Side-chain swaps in a minibinder against a HigA family antidote protein

A tyrosine on one of the target's helices marked the binding site, which also took in a nonpolar patch, a cluster of glutamates and the loop at the start of the chain. The target was a bacterial addiction module antidote protein of the HigA family, and the binder was a helical design of 94 residues. Nothing was measured, and every structure and outcome here came from a prediction model.

Target sequence: MKKLKPVSPGELLLEEFLKPMAISRYRLAKEIEVPAQRIGDIVAGKRGVSADTDLRLCRFFGLSNGYWLRAQAAHDSELAERALGAQLQRIRPWSARPAPLAPRPKNTSLLRLNRHD

Starting binder: MSPAERKRLLDAFRRLFYAAFAELIGRGGDLAVKAGAHERVKEKLRQFKDVARDVTTPEDYAKLEPVFDKWAAGEITSQELVRELVEVLEEILA

This is the structural model for those sequences.
């Protein structure tokens, strides 16, 4: 078995929300006031979820804002990671870089060590 | 295992994966949704077990049981459940 395909926002919407709740794509589109084709395209994986559509879906389903954007980010990041592969290894993390050399300390003997007054 | 049986098994597994993913992306403010998603993971796992028992040998099914038990005991997350099951399924379906 090959690596699991990441779950798209459209698959999540269809399989975990619409099907269990017996809500058609057409009815969802009407309820959230978007074109029916947009819902169809999202479910088919042909269209991403915009912030506008996320807010509408979250309002309708009673979810915290960003739910669908988080699902999309997880999906897109996984796919990008697989596609980039070794290319990411060529990027050196900032924390792995050597610290810049400190300037040579100046001779502190110029300071008056025996100062009163 | 026939092609039809393989498809039944992988389809049931994919549905479990959907539920585990829904659970993962829920936030603390979505506690009722996250709790509902966890119950859906339990239900999809039960359905997966039923299909697996029908289509695998007892020897192969026994390879899955330790993973099920760890999840039921709370020792692994639903994401770890799915990941470990993939490894066992690759062995069974090889």
């Amino acid at each position: 078995m090959k690596k699991l395909k990441p779950v798209s926002p459209g698959e999540l919407l269809l399989e975990e929300f619409l099907k269990p709740m017996a809500i058609s794509r057409y009815r969802l589109a009407k309820e959230i006031e978007v074109p029916a084709q947009r819902i169809g395209d999202i479910v088919a994986g042909k269209r991403g979820v915009s912030a506008d559509t996320d807010l509408r879906l979250c309002r309708f389903f009673g979810l915290s804002n960003g739910y669908w954007l988080r699902a999309q980010a997880a999906h897109d990041s996984e796919l990008a990671e697989r596609a980039l592969g070794a290319q990411l290894q060529r990027i050196r993390p900032w924390s792995a870089r050597p610290a810049p050399l400190a300037p040579r300390p100046k001779n502190t003997s110029l300071l008056r060590l025996n100062r009163h007054d | 295992m026939s092609p039809a049986e393989r498809k039944r098994l992988l389809d049931a597994f994919r549905r479990l994966f959907y539920a585990a993913f829904a659970e993962l992306i829920g936030r603390g403010g979505d506690l009722a949704v996250k709790a509902g998603a966890h119950e859906r993971v339990k239900e999809k796992l039960r359905q997966f077990k039923d299909v697996a028992r029908d289509v695998t040998t007892p020897e192969d099914y026994a390879k899955l049981e330790p993973v099920f038990d760890k999840w039921a005991a709370g020792e692994i997350t639903s994401q770890e459940l799915v990941r470990e099951l993939v490894e066992v399924l690759e062995e069974i379906l090889a």

Each variant was made from, and compared with, the best design so far, called the incumbent. Swapped residues always belonged to the binder, and the partners they touched to the target.

The first variant carried Y18R, in the binder's first helix, where Tyr18 had lain against target Val7, Glu15 and Glu16. The model expected binding to rise. Arg18 kept those neighbours and formed salt bridges with Glu11, Glu15 and Glu16, so a long, positive side chain probably suited the acidic cluster better than a neutral ring. This became the incumbent.

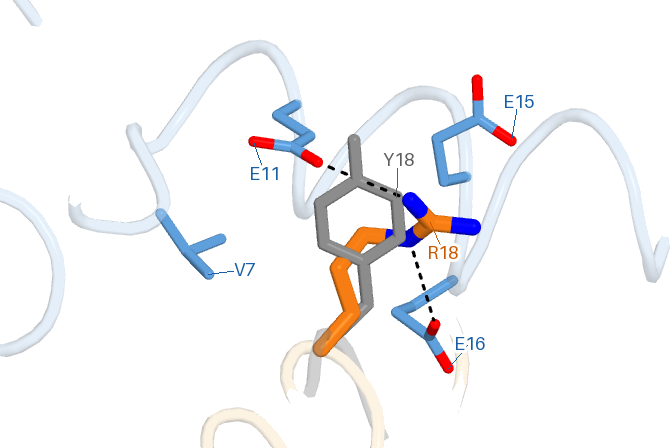
Y18R is shown with the old side chain gray, the new one orange, and target Val7, Glu11, Glu15 and Glu16 blue. Only one of the repeated predictions is pictured each time, with dashes for its possible hydrogen bonds; the description keeps to bonds found in a majority of the models.

R18Y/R40Y removed Arg18 from the glutamate cluster, along with Arg40 of the second helix, which had paired with target Glu16. With these swaps, predicted affinity fell steeply. The model could not place the binder reliably, so no new contacts could be read. Losing positive charge opposite an acidic surface was a plausible cause.

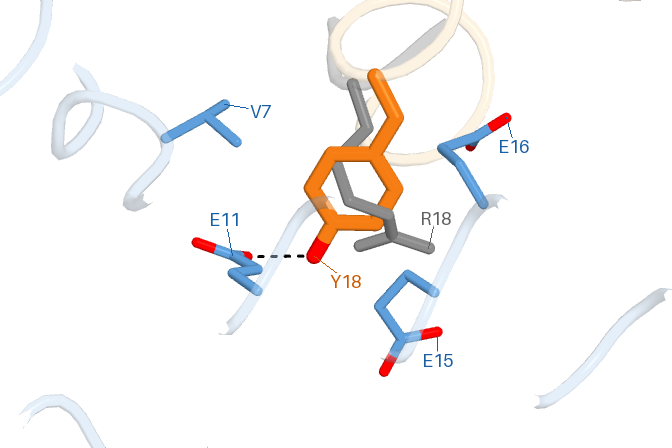
R18Y is shown with target Val7, Glu11, Glu15 and Glu16.

R18K/E23Y changed the bridging Arg18 and also Glu23, which had no lasting partner. The pair made for a worse predicted binder. Lys18 bridged only to target Glu11, and Tyr23 stayed unengaged. Lysine's compact charged tip probably could not span the cluster as arginine's broad guanidinium group had.

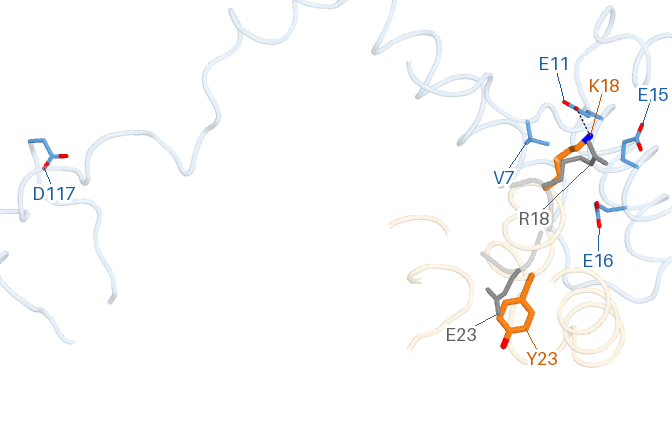
R18K/E23Y is shown with target residues including Glu11, Glu15 and Glu16.

F17Q/G28P replaced Phe17, which had rested on target Leu4 and Val7, and Gly28, a loop residue without a steady contact. This variant was predicted to bind better and became the incumbent. Gln17 hydrogen-bonded to the backbone of target Lys5, while Pro28 found no partner. The new bond, a stiffer loop or both might have helped.

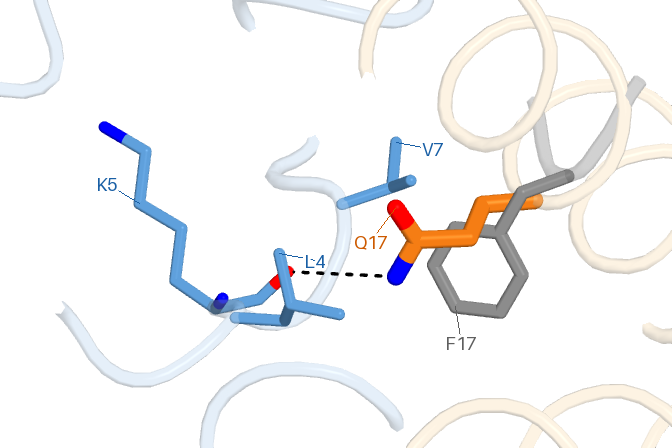
F17Q is shown with target Leu4, Lys5 and Val7.

R14F/D30G came next. Arg14 had bonded to the backbone of target Lys5 and Pro6 and paired with Glu11, while Asp30 had touched Leu63 and bonded to Ser64. What the swaps did was sharply reduce modelled binding. The binder shifted, with Phe14 against target Leu4 and Gly30 only grazing the loop around Leu63. The loss of polar anchors in separate parts of the site was the likely reason.

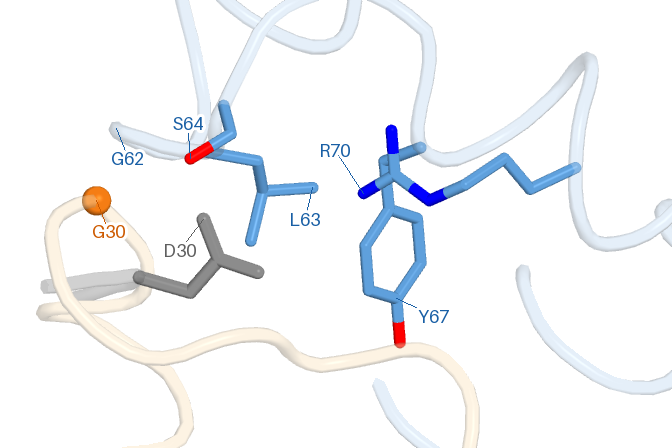
D30G is shown with target Gly62, Leu63, Ser64, Tyr67 and Arg70.

I25E/R27D/R83A altered Ile25, which had nestled against target Tyr67, Arg70 and Ala71; Arg27, beside Ser64 and the like-charged Arg70; and Arg83, paired with Glu78. The model expected binding to fall a long way. Asp27 bridged to Arg70, but Glu25 and Ala83 held no steady contacts. The new charge pair apparently could not repay the lost packing and the lost bridge.

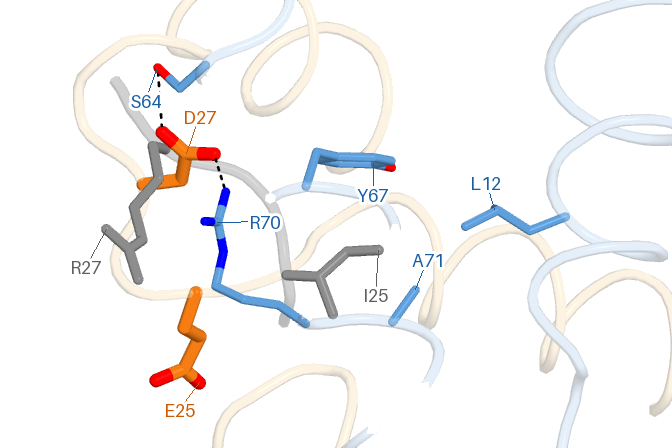
R27D and I25E are shown with target Leu12, Ser64, Tyr67, Arg70 and Ala71.

F21Y/R27W/R40K changed Phe21, seated among target Val7, Leu12, Ala71 and Ala74, together with Arg27, by Ser64 and Arg70, and Arg40, paired with Glu16. So modified, the binder lost much of its computed affinity. Tyr21 traded Ala71 for His75, while Trp27 and Lys40 only brushed Arg70 and Glu16, respectively. A hydroxyl may have fitted the nonpolar patch poorly, though any of the swaps could have contributed.

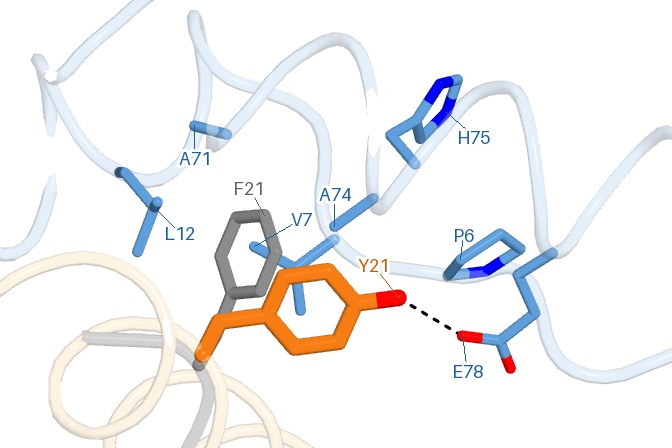
F21Y is shown with target residues including Val7, Leu12, Ala71, Ala74 and His75.

F13L/G26T/R27D involved Phe13, on target Leu4; Gly26, just reaching Tyr67; and Arg27, against Ser64 and Arg70. Together they made for a better predicted binder, the new incumbent. Leu13 still met Leu4, Thr26 skimmed Tyr67 and Arg70, and Asp27 lay against Ser64 without a salt bridge. Relief of the repulsion with target Arg70 was a reasonable explanation, but no swap was isolated.

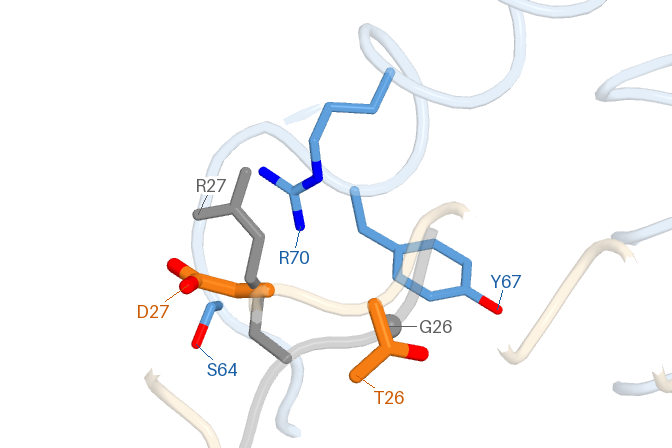
R27D and G26T are shown with target Ser64, Tyr67 and Arg70.

R18K/D27E replaced Arg18, now bridging target Glu11 and Glu16, and Asp27, on Ser64. This variant bound far worse in the model. Glu27 gained a salt bridge to target Arg70, but binder Ile25 lost its packing against that residue, and Lys18 bridged only to Glu11. Either loss might have outweighed the gain.

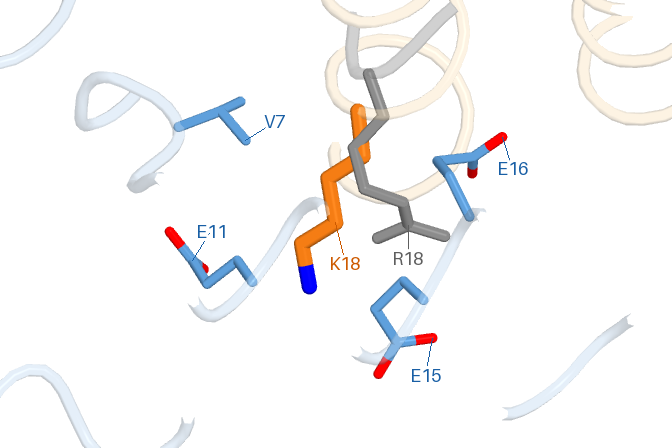
R18K is shown with target Val7, Glu11, Glu15 and Glu16.

R18K was then made alone, at the arginine linking target Glu11 and Glu16. Its effect was to reduce predicted binding. Lys18 kept the bridge to Glu11 and lost Glu16, which binder Arg40 picked up. Because the charge was unchanged, arginine's reach and hydrogen-bonding geometry seemed to matter. The milder fall also suggested that D27E had added to the previous loss.

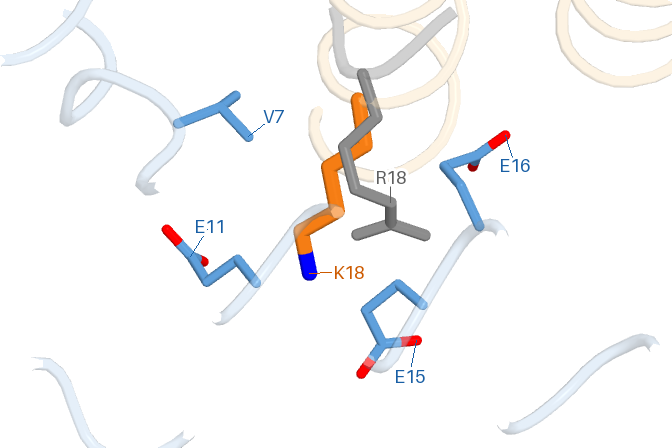
R18K is drawn among target Val7, Glu11, Glu15 and Glu16.

R18K/V82F combined the same swap at the glutamate cluster with one in the fourth helix, where Val82 had scarcely reached target Leu4. The model expected a large fall in binding. Lys18 again bridged only to Glu11, and Phe82 settled against Leu4 while binder Val86 lost its contact there. Since R18K alone had cost less, the bulky ring probably did further harm by displacing its neighbour.

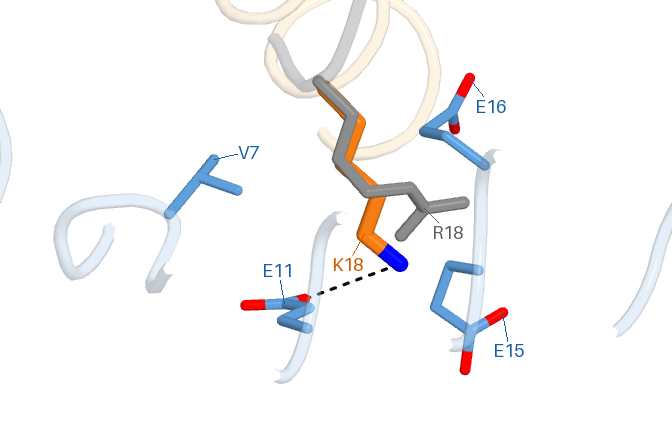
R18K appears beside target Val7, Glu11, Glu15 and Glu16.

R40H/E90N changed Arg40, which had no steady partner in this incumbent, and Glu90, which had leaned on target Met1. Through these swaps predicted affinity rose, and both were carried forward. His40 hydrogen-bonded to target Glu16, and Asn90 to the backbone of Lys2. Shorter polar side chains may have made these bonds at less cost in flexibility, though their shares could not be separated.

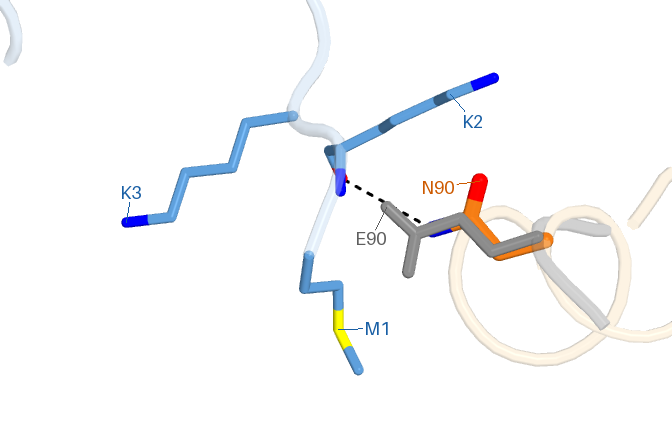
E90N is shown with target Met1, Lys2 and Lys3.

V33G/V88A trimmed Val33, in glancing contact with target Gly62 and Leu63, and Val88, which had no regular partner. This made for an essentially unchanged binder in the prediction, and the incumbent stayed. Neither new residue engaged the target, so the valines had probably added little to the interface.

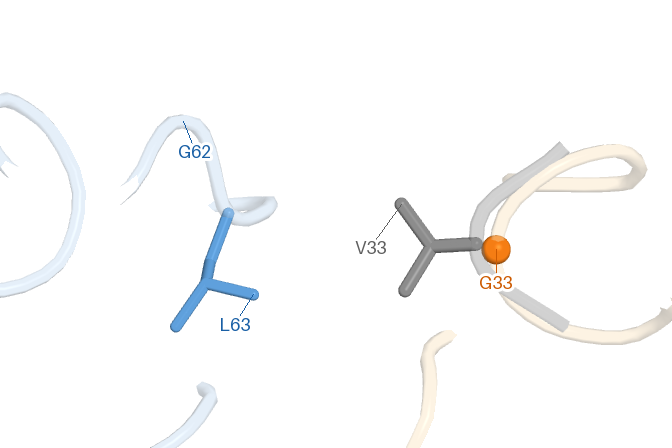
V33G is shown with target Gly62 and Leu63.

D27E, on its own, lengthened the acidic side chain that had rested on target Ser64. The variant was predicted to bind worse. Glu27 left Ser64 and formed a salt bridge with Arg70. An exposed charge pair is often worth little in water, and the shorter aspartate's fit against the serine may have counted for more.

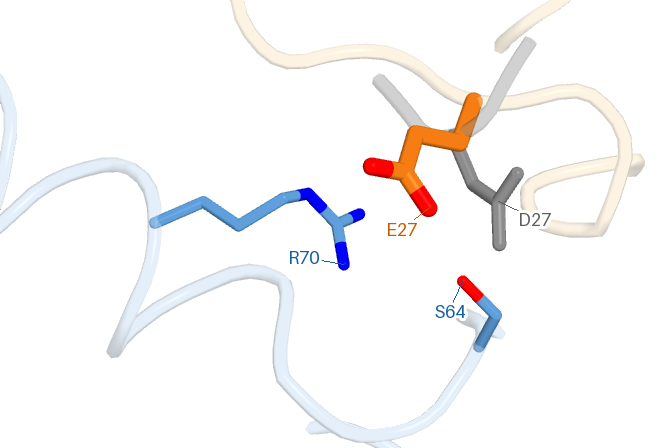
D27E is shown with target Ser64 and Arg70.

A19T/I25E replaced Ala19, at the fringe of target Glu16, and Ile25, against Tyr67, Arg70 and Ala71. What the pair did was cut computed binding severely. Thr19 bonded to Glu16 and Glu25 kept the isoleucine's neighbours, but binder His40 and Asn90 lost their hydrogen bonds. Pressing a carboxylate onto a largely nonpolar surface was probably costly even with the contacts preserved.

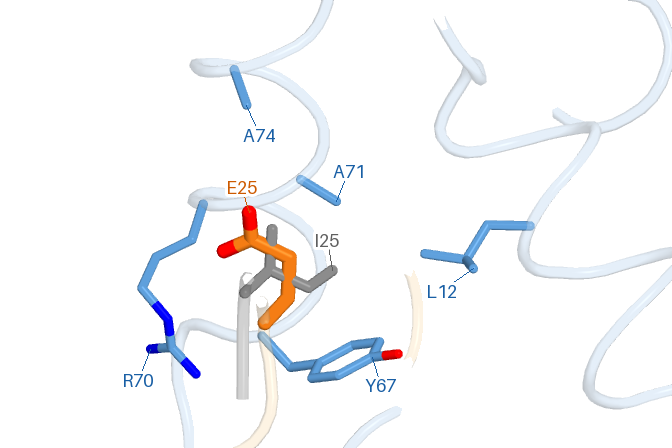
I25E is shown with target Leu12, Tyr67, Arg70, Ala71 and Ala74.

F21Y/D30L altered Phe21, in the nonpolar patch, and Asp30, hydrogen-bonded to target Ser64. The model expected binding to drop heavily. Tyr21 bonded to target Glu78 and touched Pro6 but left Leu12 and Ala71, while Leu30 hardly met Ser64. The hydroxyl may have drawn the ring out of its seat, and the lost serine bond could also have mattered.

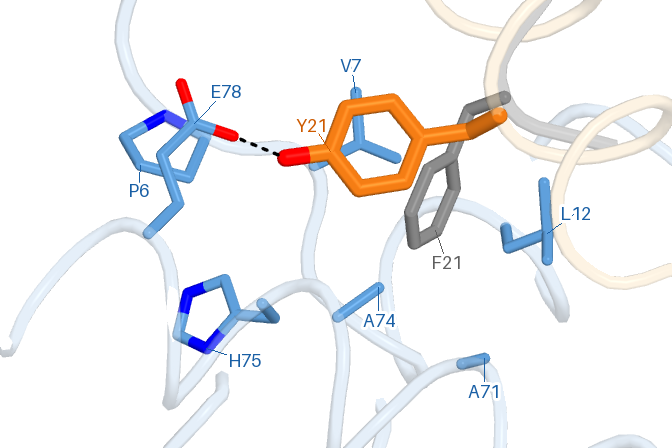
F21Y is shown with target residues including Pro6, Val7, Leu12, Ala71 and Glu78.

I25E/E87L again changed the isoleucine on target Tyr67, Arg70 and Ala71, now with Glu87, which had only grazed Met1. With this modification, predicted affinity fell steeply. Glu25 kept the same partners, Leu87 had none, and the hydrogen bond to target Ser64 passed from binder Asp30 to Asp27. These contacts hardly explained so large a fall, but every variant with Glu25 had fared very badly, which pointed to the cost of burying its charge.

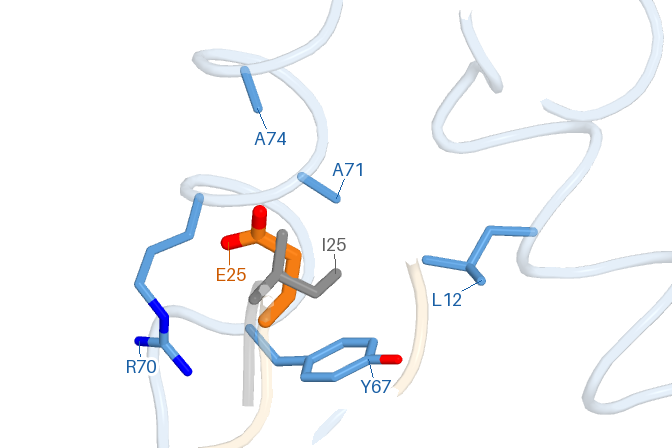
I25E is drawn among target Leu12, Tyr67, Arg70, Ala71 and Ala74.

F21L/R83Q swapped Phe21, among target Val7, Leu12, Ala71 and Ala74, and Arg83, by now without a stable partner. This variant bound about the same in the model and was not kept. Leu21 held Val7 and Leu12 but missed the alanines, and Gln83 stayed free. Nonpolar character therefore seemed more important at position 21 than an aromatic ring.

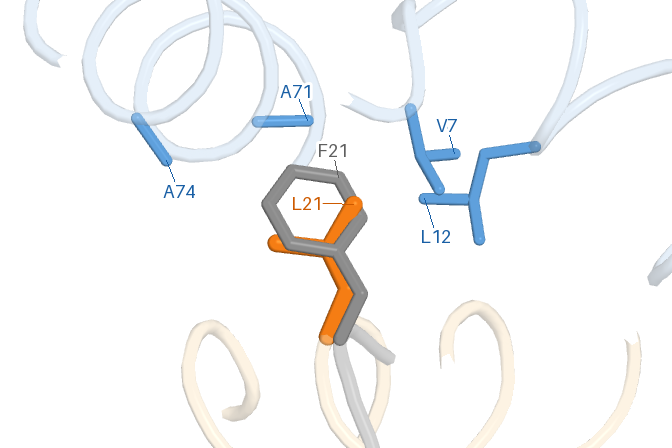
F21L is shown with target Val7, Leu12, Ala71 and Ala74.

T26G/V86K replaced Thr26, lightly touching target Tyr67 and Arg70, and Val86, set against Leu4. The effect was to reduce expected binding. Both new residues kept those contacts, and the bond to target Ser64 again moved from binder Asp30 to Asp27. The contacts gave no clear cause, though a looser loop or a charge beside the leucine might have contributed.

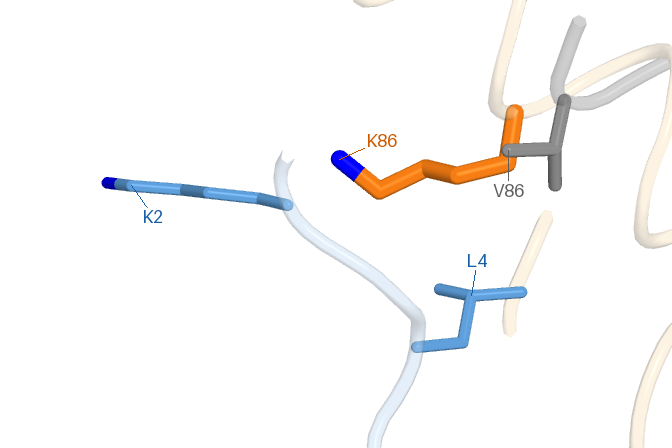
V86K is shown with target Lys2 and Leu4.

The best design overall was the incumbent left by R40H/E90N. It carried F13L/F17Q/Y18R/G26T/R27D/G28P/R40H/E90N and was predicted to bind far better than the start, with a confidently modelled interface.

Final binder: MSPAERKRLLDALRRLQRAAFAELITDPGDLAVKAGAHEHVKEKLRQFKDVARDVTTPEDYAKLEPVFDKWAAGEITSQELVRELVEVLNEILA

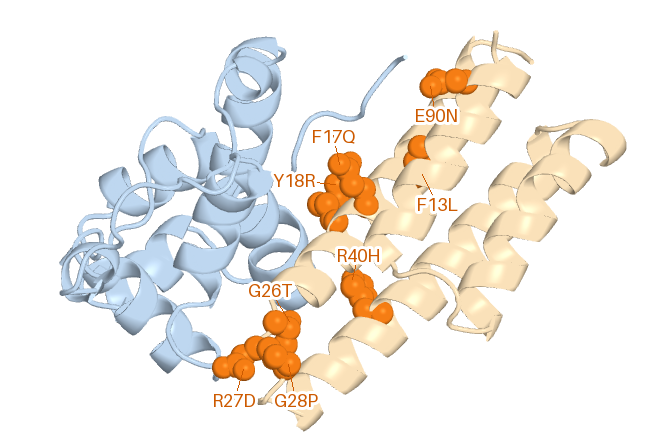
The whole final complex is shown with the target pale blue, the binder pale orange and the side chains that differ from the start as orange spheres.

The predictions favored a binder whose first helix matched both the acidic and the nonpolar parts of the site. The clearest preference was for arginine at binder position 18, bridging target Glu11 and Glu16. Binder Arg14 and Gln17 held the backbone of target Lys5. Position 21 suited phenylalanine or leucine against target Val7 and Leu12, and position 25 suited isoleucine against Tyr67, Arg70 and Ala71.

Around that core, the favored design covered target Leu4 with the nonpolar Leu13 and Val86, set Asp27 and Asp30 beside target Ser64, and used His40 and Asn90 for hydrogen bonds to target Glu16 and the Lys2 backbone. The predictions argued against lysine or tyrosine at binder position 18 and glutamate at 27. On the evidence of combined swaps, they also argued against glutamate at 25, tyrosine at 21, a bulky ring at 82 and removing the polar side chains at 14 and 30. A new salt bridge to target Arg70 never came with better predicted binding.